# Designing a nanobody against a PylC N-terminal domain

The target is a PylC N-terminal domain-containing protein from Mucilaginibacter.

Target sequence: MKVLITGASSAAAYQLKSKIGAQQVILGDYTDLPGVMLQSGQMIKLPEPADPAYVHKILSLCMDRGITHVYTTQQTEFELLHQANQLFEEYGINILAATDEIR

Starting nanobody, numbered sequentially along the chain: QVKLEESGGGLVQAGRSLRLSCAASEHTFSRLTMGWFRQAPGKERESVAVIVSKNDRTSYADSVKGRFTISRDNAKKTLYLQMNSLKPEDTAVYYCAASRGVSLIFDSWGQGTQVTVSS

Co-folded model of the target and the binder:
């Protein structure tokens, strides 16, 4: 299983990462990321939620990297991806909200 | 919270096999995502194998691929780990874990069973 967590600079992303532990975890953010973090291969640049092709680009990224779970840290991300939840499920990709996993 | 109890651990020679079992007290057993984790002394707990609800998709740590098989019997509400070709580095306490739905954040854990592999 490979996991994408959005909002890579957020406290929520690191809390989620610590709870998932030994799974393969990729952090991603649509904002600019420090180059050192990108070089590790554990952080990636994400499409912006405002991008008209946002859902398609997230789906393609998940398929290319073998991602099976996406934990969204921003409500806008969750709402956009969850509107297409049936499509993601057809490709074996589960969309989850950080607020459902962190208290 | 799901009550989980592991069994089947013990002392075994390298190259031999063991099967771990995990009994669950959950009526909707097939709706659980479940996994086996292990912790060796002085090391962090690591994921060994996971089976996800809905489609029973499985994944394995690279160190156990081809040797270990996760499976479950929904009628018996039991999760299994078949461990073949055991190596001394497989020595650890093995834990059963569960979450509801498809989440990989496990909130229910067993007490663990010791597996010791002698050379």
């Amino acid at each position: 299983m490979k996991v994408l967590i959005t909002g890579a600079s957020s406290a929520a992303a690191y809390q989620l990462k610590s709870k998932i532990g030994a799974q393969q975890v990729i952090l991603g953010d649509y904002t600019d990321l420090p180059g050192v973090m990108l070089q590790s291969g554990q952080m990636i640049k994400l499409p912006e939620p405002a991008d008209p092709a946002y859902v398609h680009k997230i789906l393609s990224l998940c398929m290319d990297r073998g991602i099976t779970h996406v934990y969204t840290t921003q409500q806008t991300e969750f709402e956009l991806l969850h509107q297409a939840n049936q499509l993601f499920e057809e490709y074996g990709i589960n969309i989850l909200a950080a607020t459902d996993e962190i208290r | 919270q799901v009550k989980l109890e592991e069994s089947g651990g013990g002392l075994v020679q390298a190259g031999r096999s063991l099967r771990l079992s995990c009994a669950a007290s959950e009526h909707t057993f097939s709706r659980l995502t479940m996994g086996w984790f292990r912790q060796a002394p002085g090391k962090e707990r690591e994921s060994v194998a996971v089976i996800v609800s809905k489609n029973d998709r499985t994944s394995y740590a690279d160190s156990v691929k081809g040797r270990f098989t996760i499976s479950r019997d929904n009628a018996k509400k039991t999760l299994y780990l078949q461990m073949n070709s055991l190596k001394p580095e497989d020595t650890a306490v093995y834990y059963c874990a569960a979450s509801r739905g498809v989440s990989l954040i496990f909130d229910s854990w067993g007490q663990g069973t010791q597996v010791t592999v002698s050379s």

Every structure and binding effect described here is computed, not measured.

## CDR2 and CDR3 around target M1 and Y71

In the starting design, our first incumbent, CDR2's S59 hydrogen-bonds to the backbone of target M1. CDR3's L104 rests against target M1 and H69, its backbone bonding to Y71. What does S59Y/L104Y do?

Result: The pair is predicted to be severely damaging. No reliable binding pose emerges, perhaps because two rings crowd target M1.

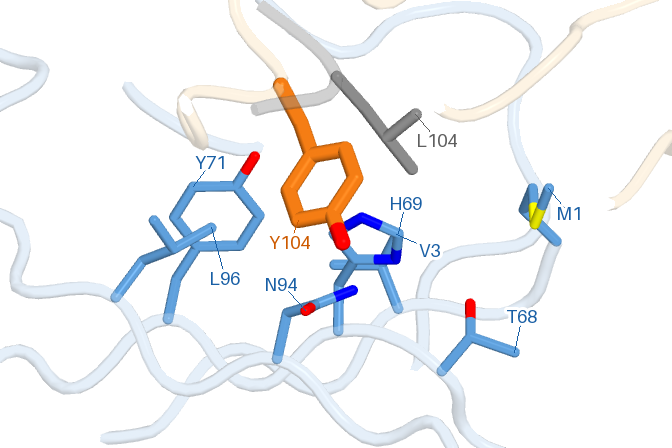
L104Y overlaid on the earlier pose near target M1, H69 and Y71, with the old side chain gray, the new one orange and target residues blue. Only one of the repeated predictions is pictured each time, with dashes for its possible hydrogen bonds; the text follows the consensus of the predictions, so the two can differ.

CDR2's R57 lies against target M1 and T68 and hydrogen-bonds to the G92 backbone. CDR3's I105 nestles among target K19, I20, Y71 and E101. How does R57F/I105R fare?

Result: Severe damage is predicted, and the nanobody cannot be placed with confidence. Phenylalanine cannot donate arginine's hydrogen bond, and a charge at 105 may suit its partly nonpolar surroundings poorly.

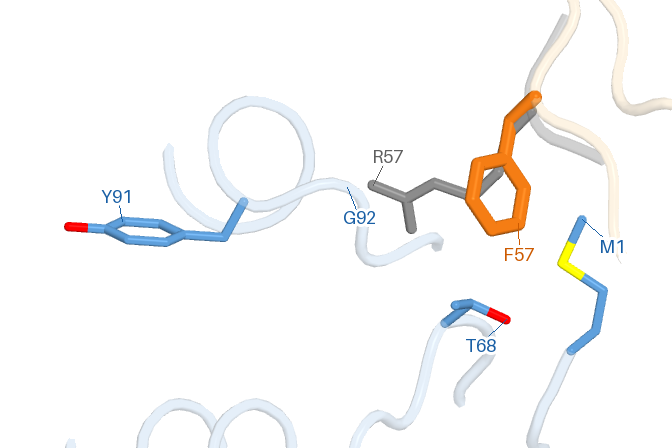
R57F overlaid on the earlier pose, with target M1, T68 and G92.

In CDR2, V50 grazes target M1 and Q23, while V52 leans on M1. CDR3's S103 hydrogen-bonds to target Y71 and E101. What about V50Q/V52I/S103K?

Result: This too is predicted to be severely damaging, leaving no dependable pose. Losing the serine hydroxyl is one possible cause among three.

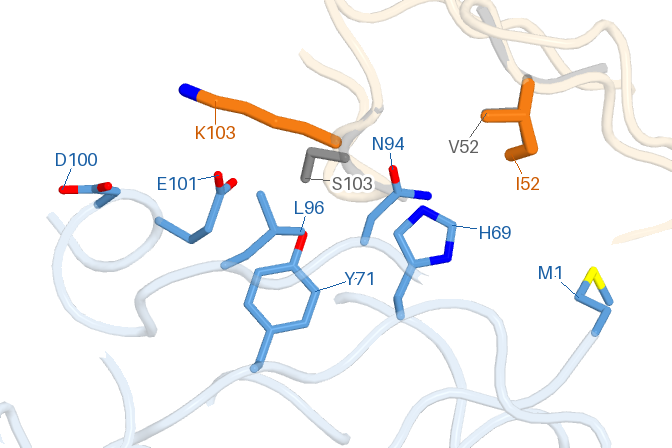
S103K and V52I, with target M1, H69, Y71 and E101.

CDR3's V102 touches target N94 and bonds through its backbone to H69. What follows if it changes along with the two CDR2 residues that flank target M1, in R57K/S59G/V102I?

Result: The combination is predicted to be damaging. I102 keeps its contacts and reaches target L96, but K57 and G59 only brush the target, and binder V52 leaves M1. The loosened CDR2 probably outweighs any gain.

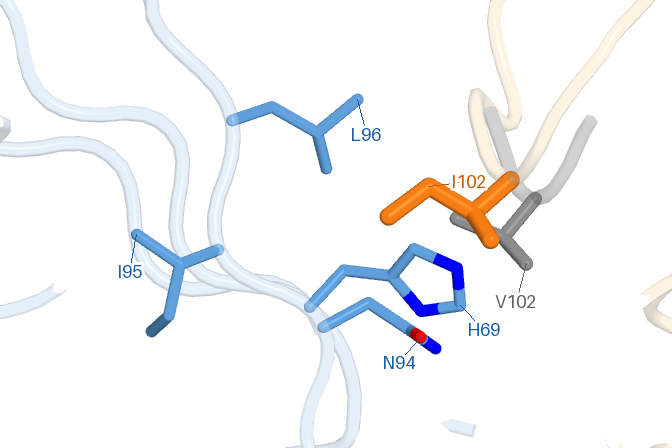
V102I, with target H69, N94 and L96.

Binder R57 both covers target M1 and T68 and bonds to the G92 backbone. What happens with R57Y alone?

Result: Tyrosine is predicted to be damaging. It still covers target M1 and T68 but lacks the bond to G92, suggesting that arginine's polar tip matters.

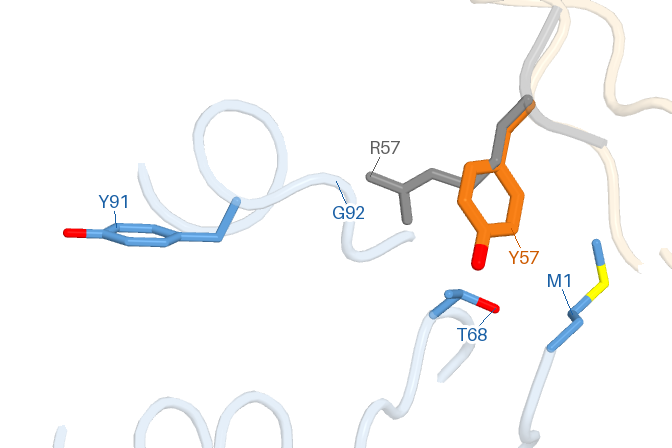
R57Y, with target M1, T68 and G92.

Binder R57, S59 and S103 all make hydrogen bonds, to target G92, M1 and the Y71–E101 pair respectively. How does R57W/S59F/S103T compare?

Result: The prediction is severely damaging, with no trustworthy pose. Two aromatics may overfill the space by target M1, and threonine's own effect cannot be separated.

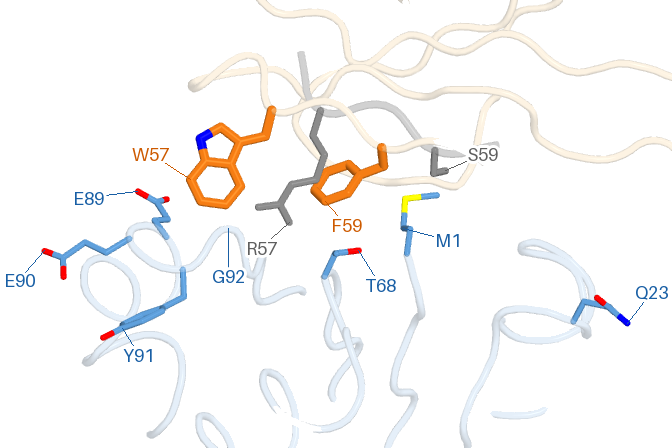
R57W and S59F, with target M1, T68 and G92.

R57K/I105M keeps a positive charge by target G92 and a nonpolar side chain where binder I105 meets target K19, I20, Y71 and E101. What is the effect?

Result: These conservative substitutions are predicted to be severely damaging, and the pose becomes uncertain. Shape may matter, since lysine lacks arginine's flat bonding group and methionine lacks isoleucine's branch.

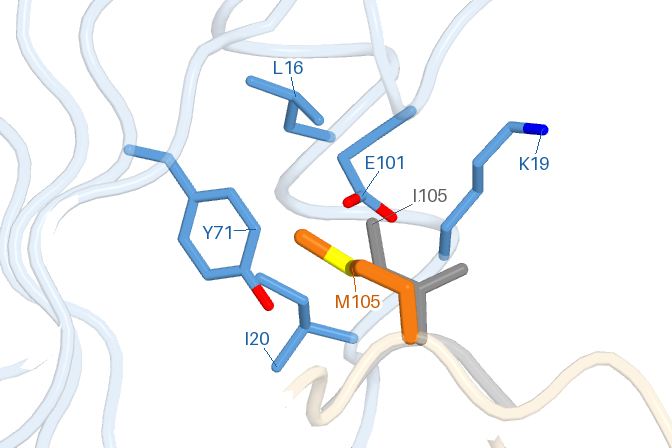
I105M overlaid on the earlier pose, with target K19, I20, Y71 and E101.

Binder S59 bonds to target M1, and L104 lies against M1 and H69. What does S59N/L104V do?

Result: The pair is predicted to be advantageous and becomes the incumbent. The pose shifts, and V104 adds packing against target Y71. N59 trades its hydrogen bond for contact with target T68, binder R57 gains a bond to the target's E90 backbone, and binder V52 leaves M1. The shorter valine may let CDR3 settle closer, though neither substitution is isolated.

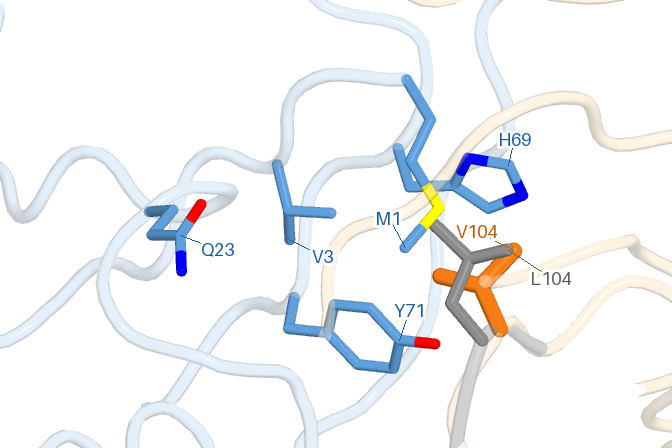
L104V, with target M1, H69 and Y71.

Binder V52 now skims target H69 and N94, S103 still bonds to target Y71 and E101, and I105 sits beside target K19 and I20. How does V52R/S103L/I105F fare?

Result: Severely damaging is the prediction, and no convincing complex forms. All three side chains grow and a hydroxyl disappears, so crowding or lost bonds could be responsible.

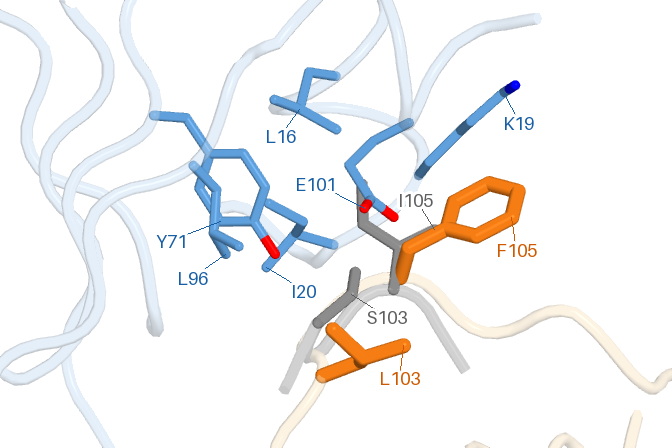
I105F and S103L, with target K19, I20, Y71 and E101.

## The CDR2 tip and target E89

CDR2's K54 forms a salt bridge with target E89, which binder N55 only grazes. What if K54H/N55D/S103Y alters both, along with the serine bonded to target Y71 and E101?

Result: The trio is predicted to be severely damaging, with no credible pose. Aspartate may repel target E89, histidine is mostly uncharged, and tyrosine may be too large for position 103.

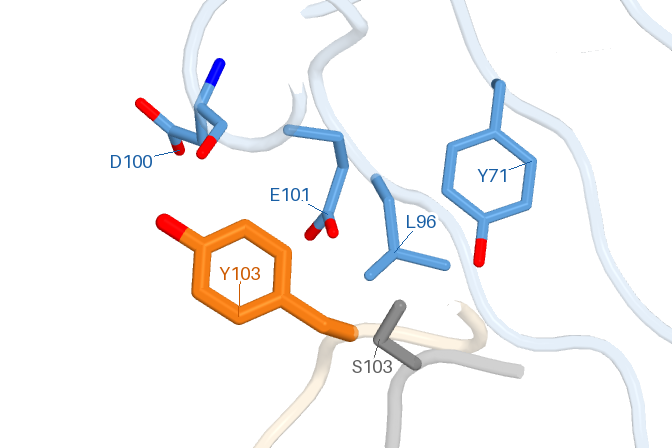
S103Y overlaid on the earlier pose, with target Y71, L96 and E101.

Binder N55 has just that faint contact with target E89. What does N55P do alone?

Result: Proline is predicted to be damaging. It makes no lasting contact, and the binder loses K54's salt bridge, R57's bond to target E90 and N59's contact with target T68. Its rigid backbone probably distorts the loop.

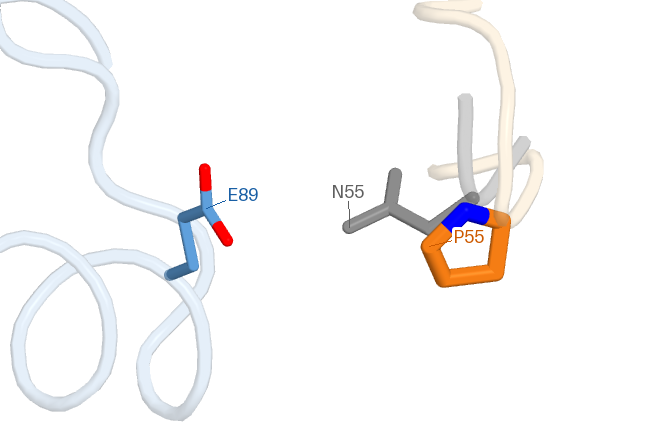
N55P, with target E89.

N55R/N59S/I105V changes the residue near target E89, the one against target M1 and T68, and the one among target K19, I20, Y71 and E101. How does it compare?

Result: This set is predicted to be advantageous and is carried forward. S59 regains its bond to the target's M1 backbone, V105 keeps isoleucine's partners, and R55 lightly touches target E89 and E90. The restored bond or charge attraction could help, but the credit cannot be divided.

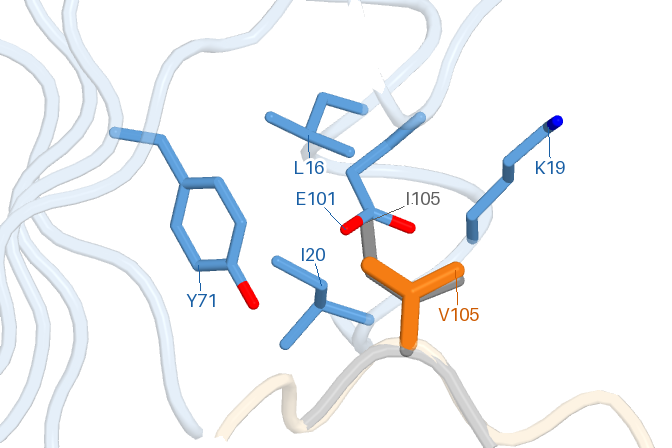
I105V, with target K19, I20, Y71 and E101.

Binder K54 pairs with the charge of target E89. What changes with K54R?

Result: Arginine is predicted to be tolerated, with no clear gain, so the incumbent keeps K54. The salt bridge persists, suggesting that either positive side chain serves.

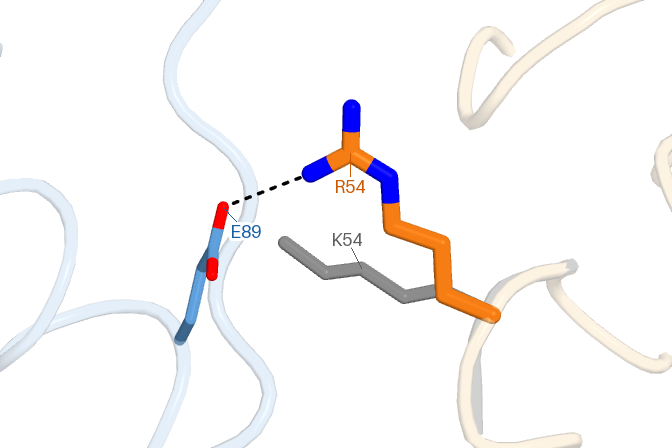
K54R, with target E89.

## CDR3 along target Y71 and E101

Binder V104 fits against target M1, H69 and Y71, its backbone bonded to Y71. What does one more carbon do in V104I?

Result: The substitution is predicted to be damaging. I104 reaches target V3 and keeps the backbone bond but stops packing against Y71. Binder S59 loses its bond to target M1, and framework S47 leaves target Q24. The extra bulk seems to nudge the nanobody out of position.

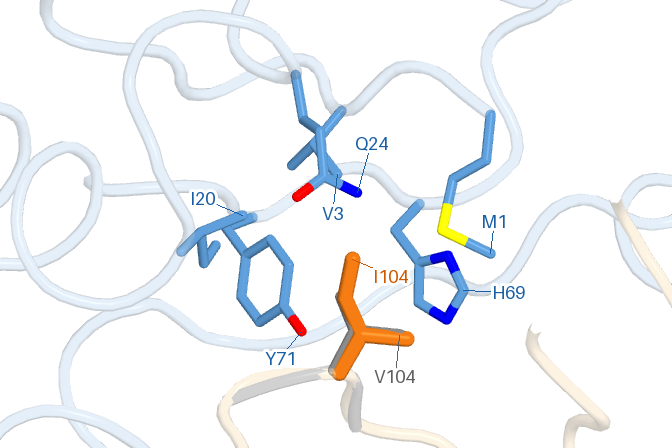
V104I, with target M1, V3, H69 and Y71.

Binder R55 brushes target E89 and E90, while S103 bonds to target Y71 and E101. How does R55N/S103K fare?

Result: The pair is predicted to be damaging. K103 lies against target E101 without serine's bonds, and N55 only grazes E89. Binder R57's bond to the target's E89 backbone also goes, as does packing by binder S59 and V104 against target M1 and Y71 respectively. Opposite charge apparently cannot replace a well-placed hydroxyl.

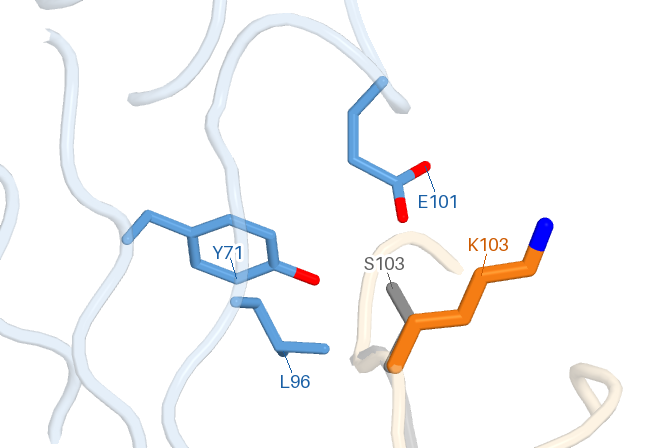
S103K, with target Y71, L96 and E101.

Binder V50 now rests on target M1, R55 is near target E89 and E90, and S103 bonds to target Y71 and E101. What about V50I/R55K/S103A?

Result: Here too the prediction is damaging. I50 still meets target M1, K55 has no stable contact, and A103 hardly reaches the target. Binder V104 and V105 both stop packing against target Y71, hinting that the hydroxyl steadies CDR3.

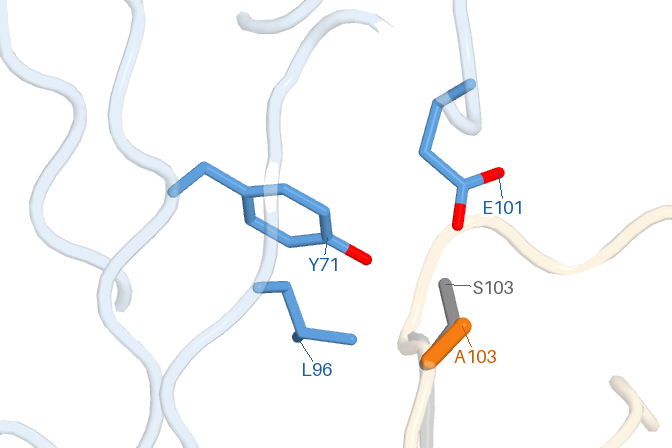
S103A, with target Y71, L96 and E101.

V52L/S103R/V105E alters a slight contact with target H69 and N94, the hydroxyl bonded to target Y71 and E101, and the valine beside target K19 and I20. What happens?

Result: Severe damage is predicted, and no pose is well supported. Glutamate might pair with target K19, but it would also face nonpolar I20 and acidic E101, while arginine removes the hydroxyl.

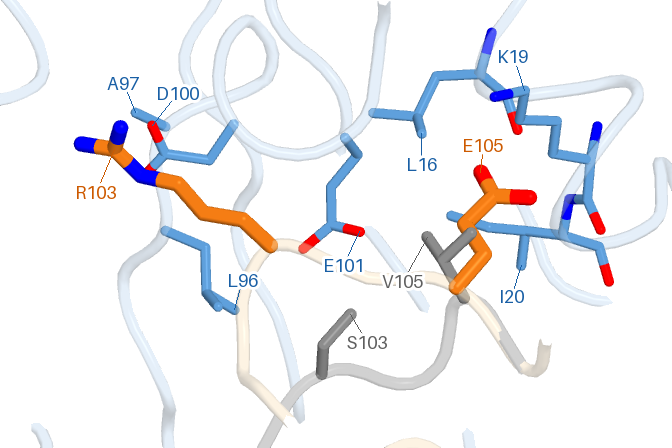
V105E and S103R overlaid on the earlier pose, with target K19, I20 and E101.

Binder S103 hydrogen-bonds to target Y71 and E101. What does S103T do by itself?

Result: Threonine is predicted to be advantageous and joins the incumbent. It keeps the hydrogen bonds and adds packing against target E101, probably through its methyl group. The earlier collapse of R57W/S59F/S103T therefore more likely reflects the aromatics.

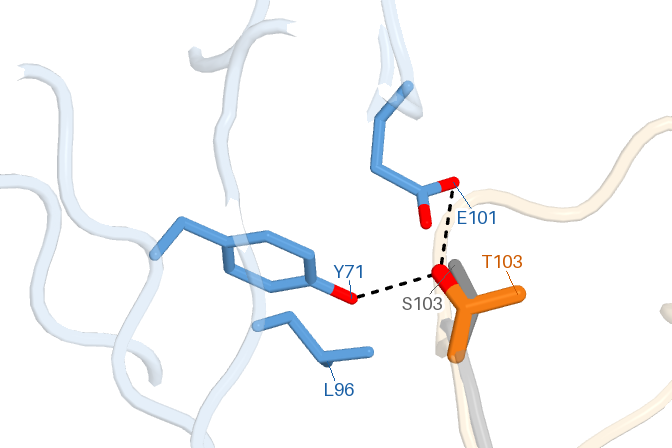
S103T, with target Y71, L96 and E101.

Binder R57 touches target G92 and bonds to the E89 backbone, while T103 engages target Y71 and E101. How does R57K/T103V compare?

Result: The pair is predicted to be severely damaging. K57 still touches target G92 and V103 target E101, but neither keeps its hydrogen bonding. Binder V104 loses its backbone bond to target Y71, and V105 its packing there. Similar shape or charge seems insufficient without the right bonding groups.

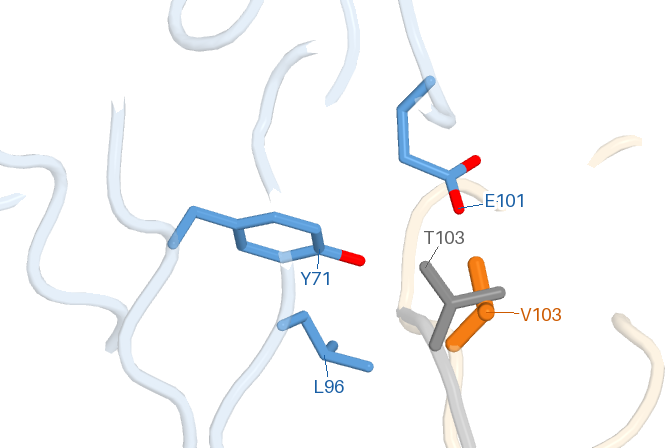
T103V, with target Y71, L96 and E101.

## What this target wants from a binder

The best design carries N55R/S103T/L104V/I105V. It is predicted to be strongly advantageous over the start, and its modelled interface is confident.

Final sequence: QVKLEESGGGLVQAGRSLRLSCAASEHTFSRLTMGWFRQAPGKERESVAVIVSKRDRTSYADSVKGRFTISRDNAKKTLYLQMNSLKPEDTAVYYCAASRGVTVVFDSWGQGTQVTVSS

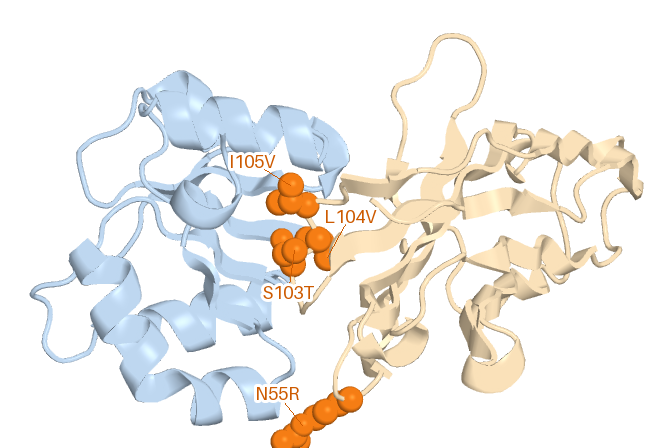
The whole final complex, with the target pale blue, the binder pale orange and side chains that differ from the start as orange spheres.

The predictions favor a compact CDR3 along the target strand bearing H69 and Y71, held by backbone hydrogen bonds from binder V102 and V104. Position 103 wants a small hydroxyl side chain, preferably threonine, to bond with target Y71 and E101. Valine suits 104, against target M1, H69 and Y71. A branched nonpolar residue, valine or isoleucine, suits 105 beside target K19 and I20.

In CDR2, the predictions favor arginine at 57 for bonding to the target backbone around E89 to G92, with valine at 50 and a small polar residue at 59 against target M1. Positive charge at 54 and 55 appears compatible with target E89 and E90, although neither position is among the final design's main contacts.

The predictions disfavor replacing R57, putting proline at 55 and enlarging V104. Removing the hydroxyl at 103, placing aromatics around target M1 and putting charged or bulky residues at 105 also fare poorly, though most of that evidence comes from combined substitutions.